The target is the minichromosome maintenance protein MCM C-terminal domain-containing protein from Saccharolobus solfataricus.

Target sequence: MTLFGNFYAVRKLDFEIALRETIGEGKKIMLEEFNHFLSNKENKQLYCNIMNVLKLASKWKDIKNGVEIRMGKVDDKVFSNALQNLVNFNFVSKVDDEYKIVDLMLKEIDFNKC

Starting binder sequence: SKISRFTAKIALKKAKKLLTRFLKENPNLSAEQVAEILELVLDFFIEYSPDPEDKEEFRQMKEEIKKEANSKSPDDLLYLFKNFVEEFAQ

The predicted pose of the binder on its target:
Amino acid sequence: MTLFGNFYAVRKLDFEIALRETIGEGKKIMLEEFNHFLSNKENKQLYCNIMNVLKLASKWKDIKNGVEIRMGKVDDKVFSNALQNLVNFNFVSKVDDEYKIVDLMLKEIDFNKC
Amino acid sequence: SKISRFTAKIALKKAKKLLTRFLKENPNLSAEQVAEILELVLDFFIEYSPDPEDKEEFRQMKEEIKKEANSKSPDDLLYLFKNFVEEFAQ
């Protein structure tokens, strides 16, 4: 084992660990992106409740029911627009009438702090 | 989309700062070693980014780094990567 070979391998590992800690805090980066998305929205609580319910439900009616249990009645057009905004900004995908959070790190975020 | 790319821009700026510091602390790396470090950063963004178009941009840059490592100096490879970061951030 040469000095430069061993040193480089250790330094590369240290760099990878630092990289993962700096930008691989996936929850933090995804939450920052989501908060930026929310920054110009009037009903932030609606979006956060949709994301939390999507952890357990996938169909429009089930999602809306889950959201309304948490925050009360929501107009159908207002709910559909919010859900579509989440799809358009790539937080949520829609396939065959099912909605899903696009990323595992995003699913691990607790959106109750909106 | 704009939001996904915005977050990737922030993360790339942080990665560039960390990379710049690492290379200053390790000034004798070969071009191949520098390429390995740059590819490691790009692999992270390929895995991490939710947007398939952004993933493809990162993949293309990774392939360019691999190709150029045979003929470019460590400083030239770093310059190539830094230009990519600036263009991505615009």

All structures and binding outcomes here are computational predictions, not assay results.

Do the mutations F6->R and I37->A make this binder stickier to the target?

Prediction: No, less sticky. The binder's F6, in helix 1, has no stable contact, but I37, in helix 2, rests against target Y8, K12 and F15. The mutant cannot be placed reliably on the target. Alanine may leave a hydrophobic gap, though the arginine could also contribute. The starting design remains the running best.

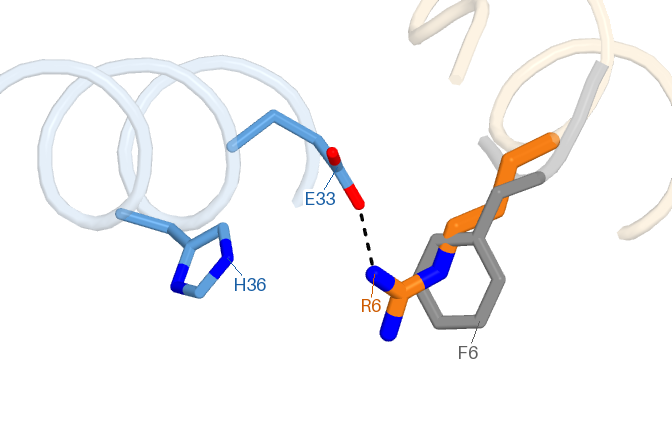
F6->R near target E33 and H36, with the old side chain in gray, the new one in orange and target residues in blue. The close-ups each come from a single predicted structure, whose polar contacts are dashed; the text follows the consensus of the predictions, so the two can differ.

In terms of predicted binding, is N26->H an improvement or a regression over the running best?

Prediction: A regression. N26 sits in a binder loop and only grazes target F7 and R11. With histidine there, the binding position becomes uncertain. Such faint contacts do not explain the loss, and the asparagine stays.

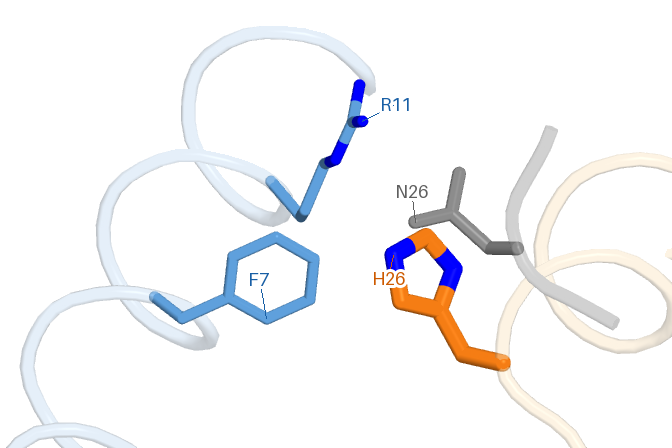
N26->H beside target F7 and R11.

Can A11->M with E47->Y be regarded as beneficial for engaging the target?

Prediction: Yes, beneficial. In binder helix 1, A11 touches target I23, while the longer methionine also reaches G26 and M105. In helix 2, E47 has no lasting partner, but tyrosine lies against target L104. Binder S4 also gains a hydrogen bond to target D103. Both mutations plausibly cover more nonpolar surface, and both enter the running best.

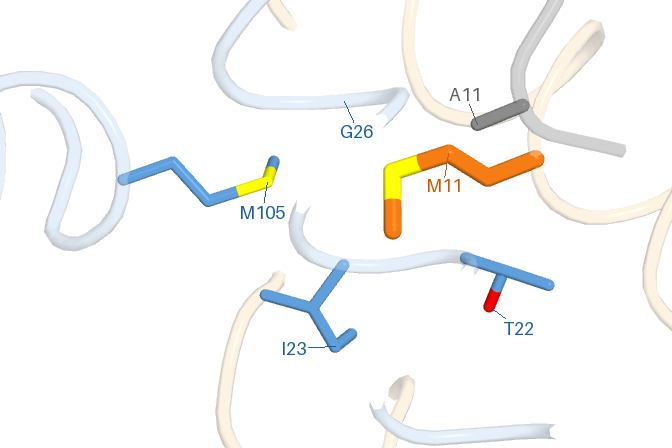
A11->M among target T22, I23, G26 and M105.

Is the mutant with F22->M and Q33->K better, worse or tied?

Prediction: Far worse. The binder's F22, in helix 1, leans on target R11 and F15. Its Q33, in helix 2, touches target Y8 and hydrogen-bonds to it through the backbone. No dependable pose emerges for the mutant. Losing the aromatic ring or adding positive charge near target R11 and K12 could be responsible. Neither mutation is kept.

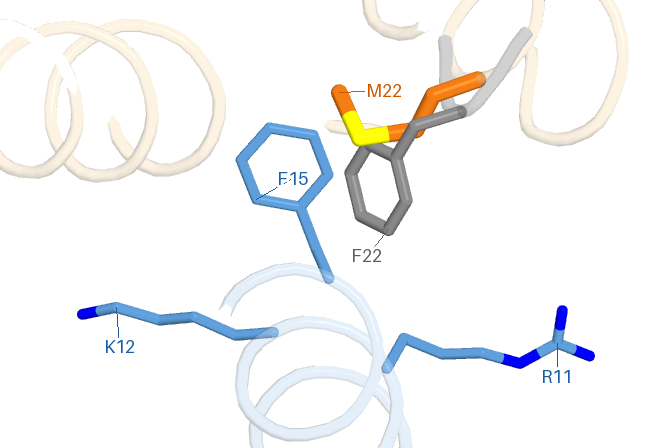
F22->M with target R11, K12 and F15, the mutant overlaid on the earlier design's pose.

If we introduce K14->A, Q33->V and F44->N, does predicted binding go down?

Prediction: Yes, it drops sharply. Binder K14, in helix 1, forms a salt bridge with target E25, Q33 meets target Y8, and F44, in helix 2, covers target L19, R20 and I23. The mutant has no well-defined placement. It gives up a charge pair and puts a polar group on a largely greasy patch, either of which could hurt. The running best stands.

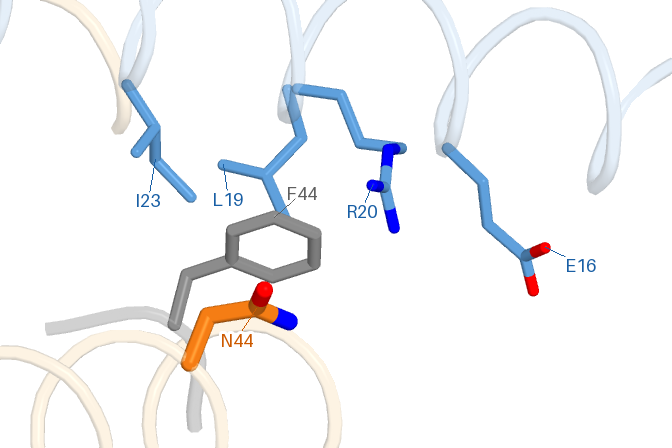
F44->N facing target E16, L19, R20 and I23.

Do I10->M, M11->V and P50->S raise predicted binding?

Prediction: They do. Binder position 10, in helix 1, keeps its contact with target I29. V11 only brushes the target's I23, G26 and M105, which methionine pressed against, and loop residue S50 sits more loosely on target D103 than proline did. Meanwhile, binder L40 and V41 gain contact with target L19. Smaller side chains may let helix 2 settle closer, but no single mutation can be credited. All three are carried forward.

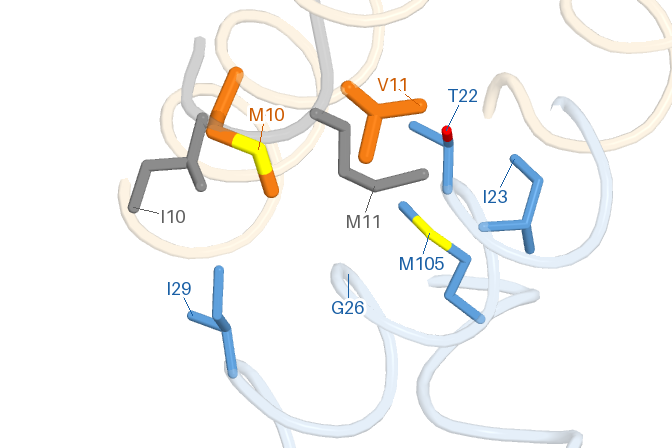
M11->V and I10->M with target T22, I23, G26, I29 and M105.

Do Q33->N and S50->T make the binder stickier?

Prediction: No, less sticky. Binder N33 preserves glutamine's contacts with target Y8, and T50 engages target D103 and L104 where serine only skimmed V102 and D103. However, binder L40 and V41 lose target L19. That may matter, although the contacts do not clearly explain the decline. Both mutations are dropped.

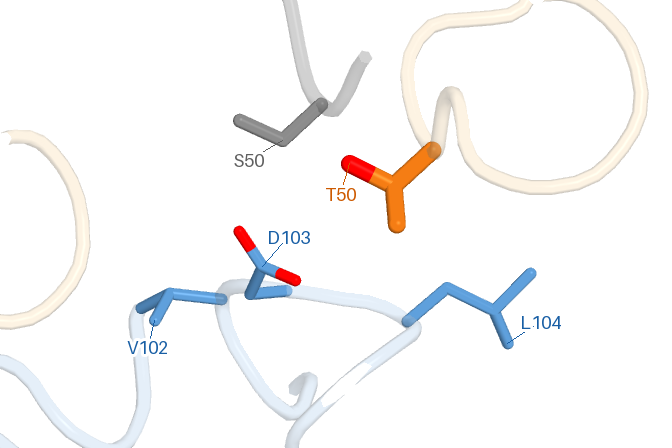
S50->T beside target V102, D103 and L104.

Is S1->V with Y47->H an improvement or a regression?

Prediction: A large regression. At the binder's N-terminus, valine reaches target M105, whereas serine hardly touched V102. H47 loses both the tyrosine's contact with target L104 and its hydrogen bond to E108, perhaps because it is shorter. Binder helix 1 also loses its contacts with target G26 and I29 and its salt bridge to E25. The running best is unchanged.

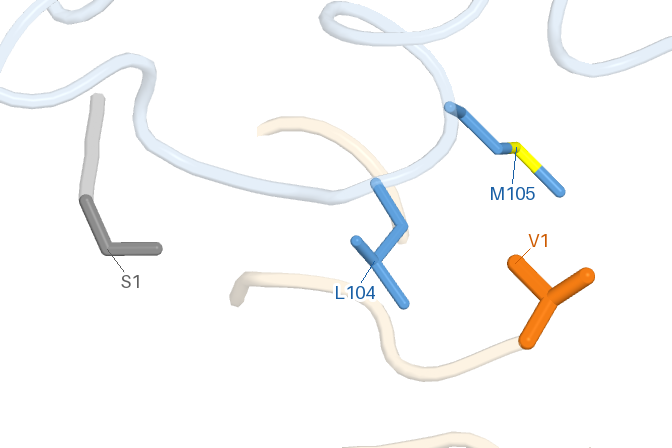
S1->V near target L104 and M105, the old binder overlaid on the new pose.

Are S4->H, L19->M and F44->L beneficial for engaging the target?

Prediction: No, together they are inconsequential. In binder helix 1, H4 trades serine's hydrogen bond with target D103 for one to the N90 backbone, and touches F91 and V102. M19 keeps leucine's contact with target F15. Binder L44 retains target I23 but gives up E16, L19 and R20. Gains and losses may cancel, and none of these mutations is adopted.

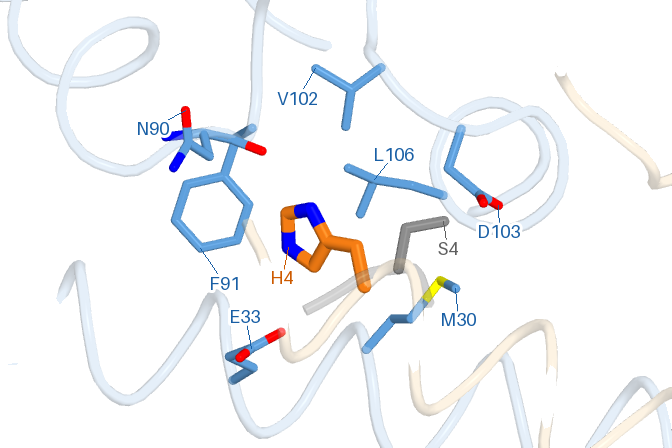
S4->H with target M30, E33, N90, F91, V102, D103 and L106.

Is the I3->R mutant better, worse or tied?

Prediction: Tied. Near the start of binder helix 1, isoleucine simply touches target E33. Arginine forms a salt bridge with it, contacts target F91 and hydrogen-bonds to the backbone of F89 and N90. Binder V41, though, loses target L19. The cost of stripping water from charged groups may offset the new bonds. The running best keeps I3.

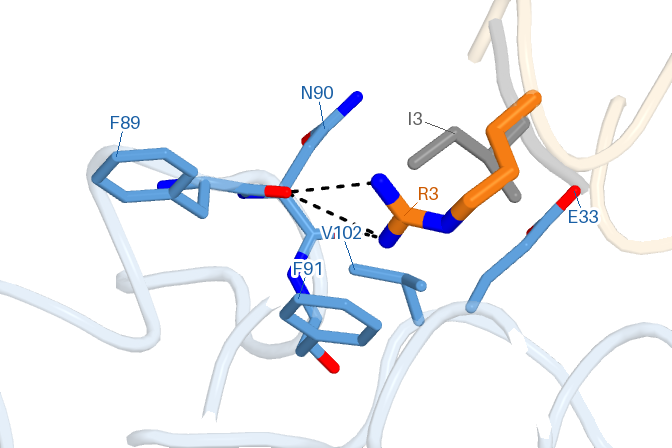
I3->R with target E33, F89, N90, F91 and V102.

If we introduce S4->A, Q33->Y and E36->Q, does predicted binding go down?

Prediction: Yes, it drops. Binder A4 cannot make serine's hydrogen bond to target D103. Y33 still touches target Y8 and bonds to the backbone of Y8 and K12. In binder helix 2, Q36 loses glutamate's salt bridge to target K12 and its hydrogen bond to Y8. The lost polar pairings probably outweigh what tyrosine adds, and the mutant is set aside.

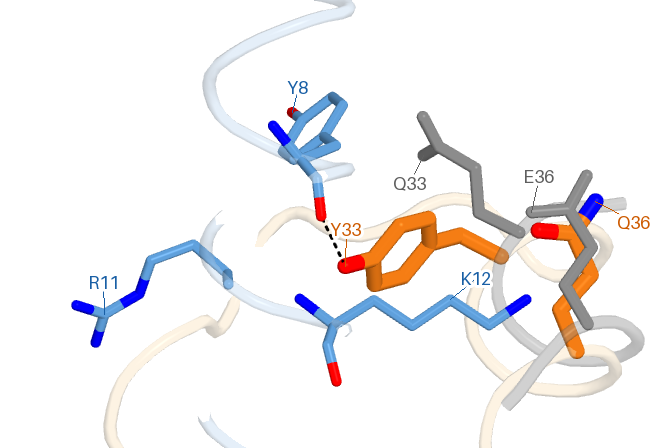
Q33->Y and E36->Q beside target Y8, R11 and K12.

Do L29->V, Q33->S and I37->V raise predicted binding?

Prediction: They don't; they lower it greatly. Binder loop residue L29 joins Q33 and I37 around target Y8, with I37 also reaching K12 and F15. The mutant's position on the target is unresolved. Every replacement is shorter, so the cradle around that tyrosine probably loosens. The original residues stay.

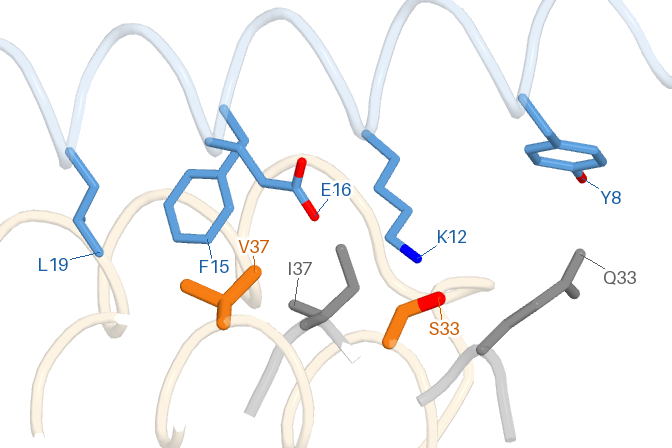
I37->V and Q33->S with target Y8, K12, F15, E16 and L19.

Do M10->G and Y47->L make the binder stickier?

Prediction: No, far less sticky. Glycine loses binder M10's contact with target I29 and may weaken the helix. Leucine keeps neither of Y47's target partners, L104 and E108, and neighboring Y48 also loses E108. As with histidine, this suggests that tyrosine's reach and hydroxyl matter at position 47, though neither replacement is tested alone. The running best holds.

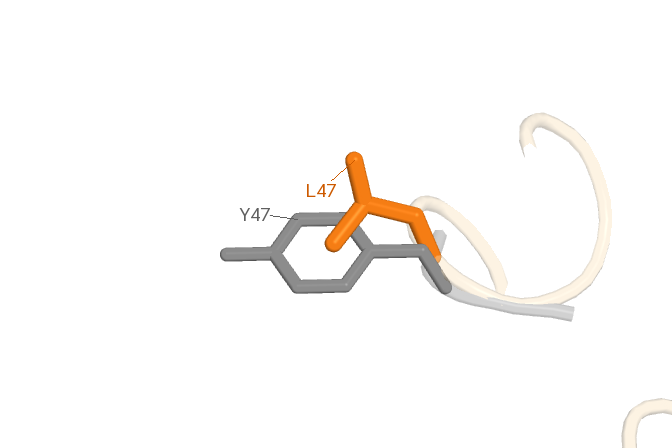
Y47->L, the old binder overlaid on the new pose, with no target residue near enough to draw.

Is F22->I an improvement or a regression?

Prediction: A large regression. Binder I22 still touches target F15 but no longer R11. Binder L18 also loses target L19, and I37 loses target K12, despite some gains elsewhere. A flat aromatic ring seems to fit beside the arginine better than a branched chain does, consistent with the earlier methionine mutant. F22 stays.

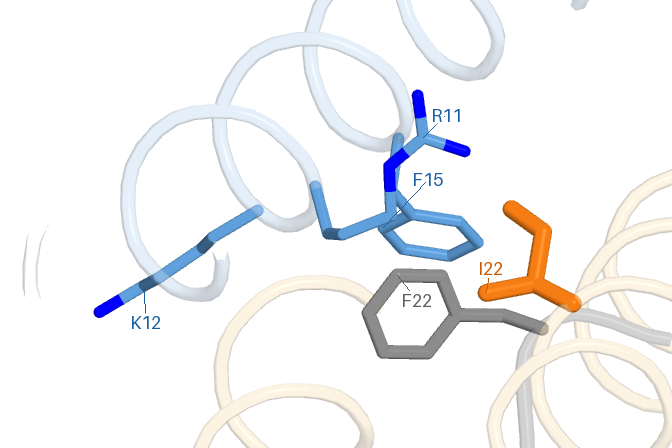
F22->I beside target R11, K12 and F15.

Are E36->K and F44->W beneficial for engaging the target?

Prediction: No, they are strongly detrimental. Binder K36 touches target Y8 but loses the hydrogen bond, and replaces the salt bridge to K12 with a like charge. W44 keeps target L19, R20 and I23 but not E16. The binder shifts, losing helix 1's contacts with target E25, G26 and I29. Repulsion, extra bulk or both may be the cause, and neither mutation is retained.

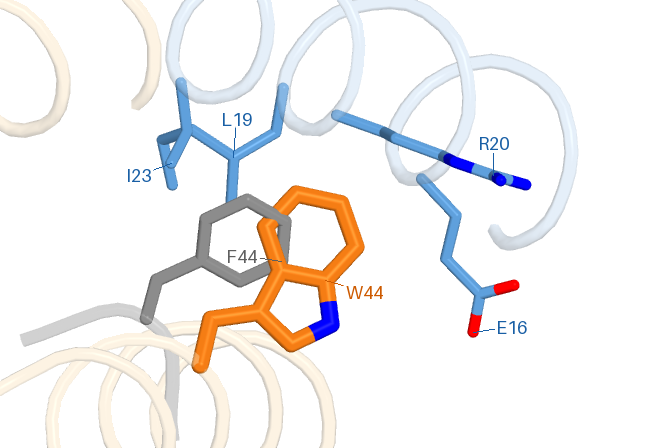
F44->W facing target E16, L19, R20 and I23.

Is the mutant with T7->V and K72->R better, worse or tied?

Prediction: Better. In binder helix 1, T7 touches target G26 and M30. Valine swaps the hydroxyl for a methyl group and also reaches target I29 and M105. Binder loop position 72 has no persistent target contact either way, so the nonpolar fit of V7 is the likelier, though unproven, cause. Binder L40 and V41 lose target L19, showing that this loss need not lower predicted binding. Both mutations join the running best.

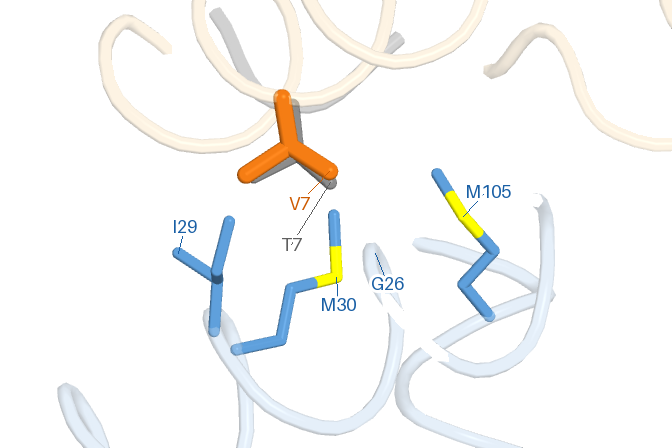
T7->V among target G26, I29, M30 and M105.

If we introduce I3->R on this background, does predicted binding go down?

Prediction: No, it goes up. Where isoleucine only touched target E33, arginine again makes the salt bridge, contacts F91 and bonds to the F89 and N90 backbone. This time it also lies against target M30, and binder V41 regains target L19. The earlier tie suggests that the benefit depends on context, perhaps on nearby V7. R3 is kept.

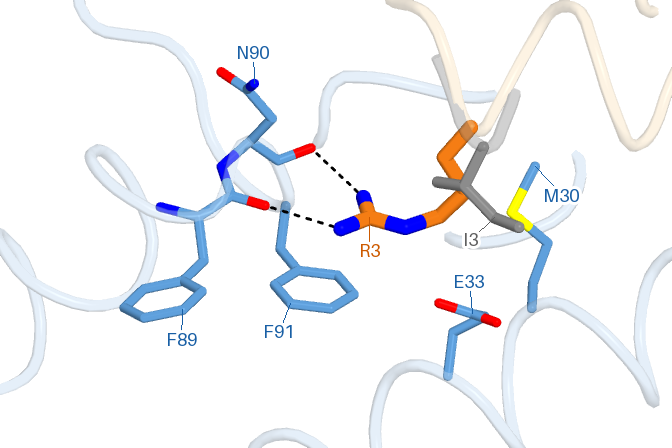
I3->R with target M30, E33, F89, N90 and F91.

This mutant is the overall best, with a confidently modelled interface and far better predicted binding than the start. It carries I3->R, T7->V, I10->M, A11->V, E47->Y, P50->S and K72->R.

Final binder sequence: SKRSRFVAKMVLKKAKKLLTRFLKENPNLSAEQVAEILELVLDFFIYYSSDPEDKEEFRQMKEEIKKEANSRSPDDLLYLFKNFVEEFAQ

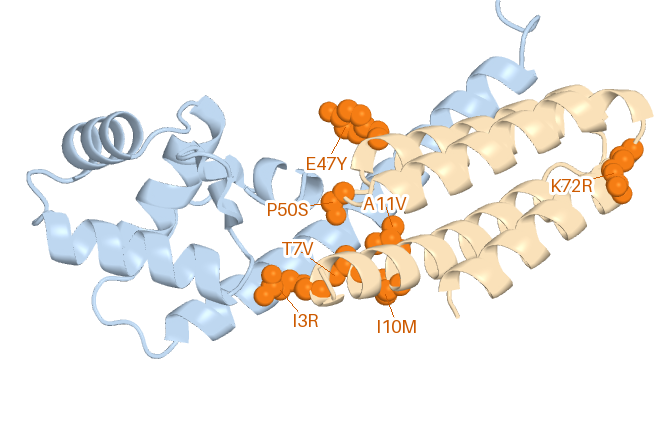
The final complex, with the target in pale blue, the binder in pale orange and side chains that differ from the start as orange spheres.

The predictions favor a binder that lays nonpolar side chains from two helices along the target. Binder V7, M10 and V11 cover target T22, I23, G26, I29 and M30. L18, L19, F22, I37, L40 and V41 gather around target F15, with the aromatic F22 also reaching R11. L29, Q33 and I37 enclose target Y8, and F44 spans target L19 and I23. Tyrosines at binder positions 47 and 48 meet target L104, with Y48 hydrogen-bonding to E108.

Around this core, the predictions favor complementary polar groups: binder R3 with target E33, S4 with D103, K14 with E25, N26 with R11 and E36 with K12. They disfavor isoleucine at binder position 22 and histidine at 26. With less certainty, since these mutations come in combinations, they also disfavor shorter side chains around target Y8, neutralizing or reversing binder E36, asparagine or tryptophan at 44, glycine at 10 and replacing Y47.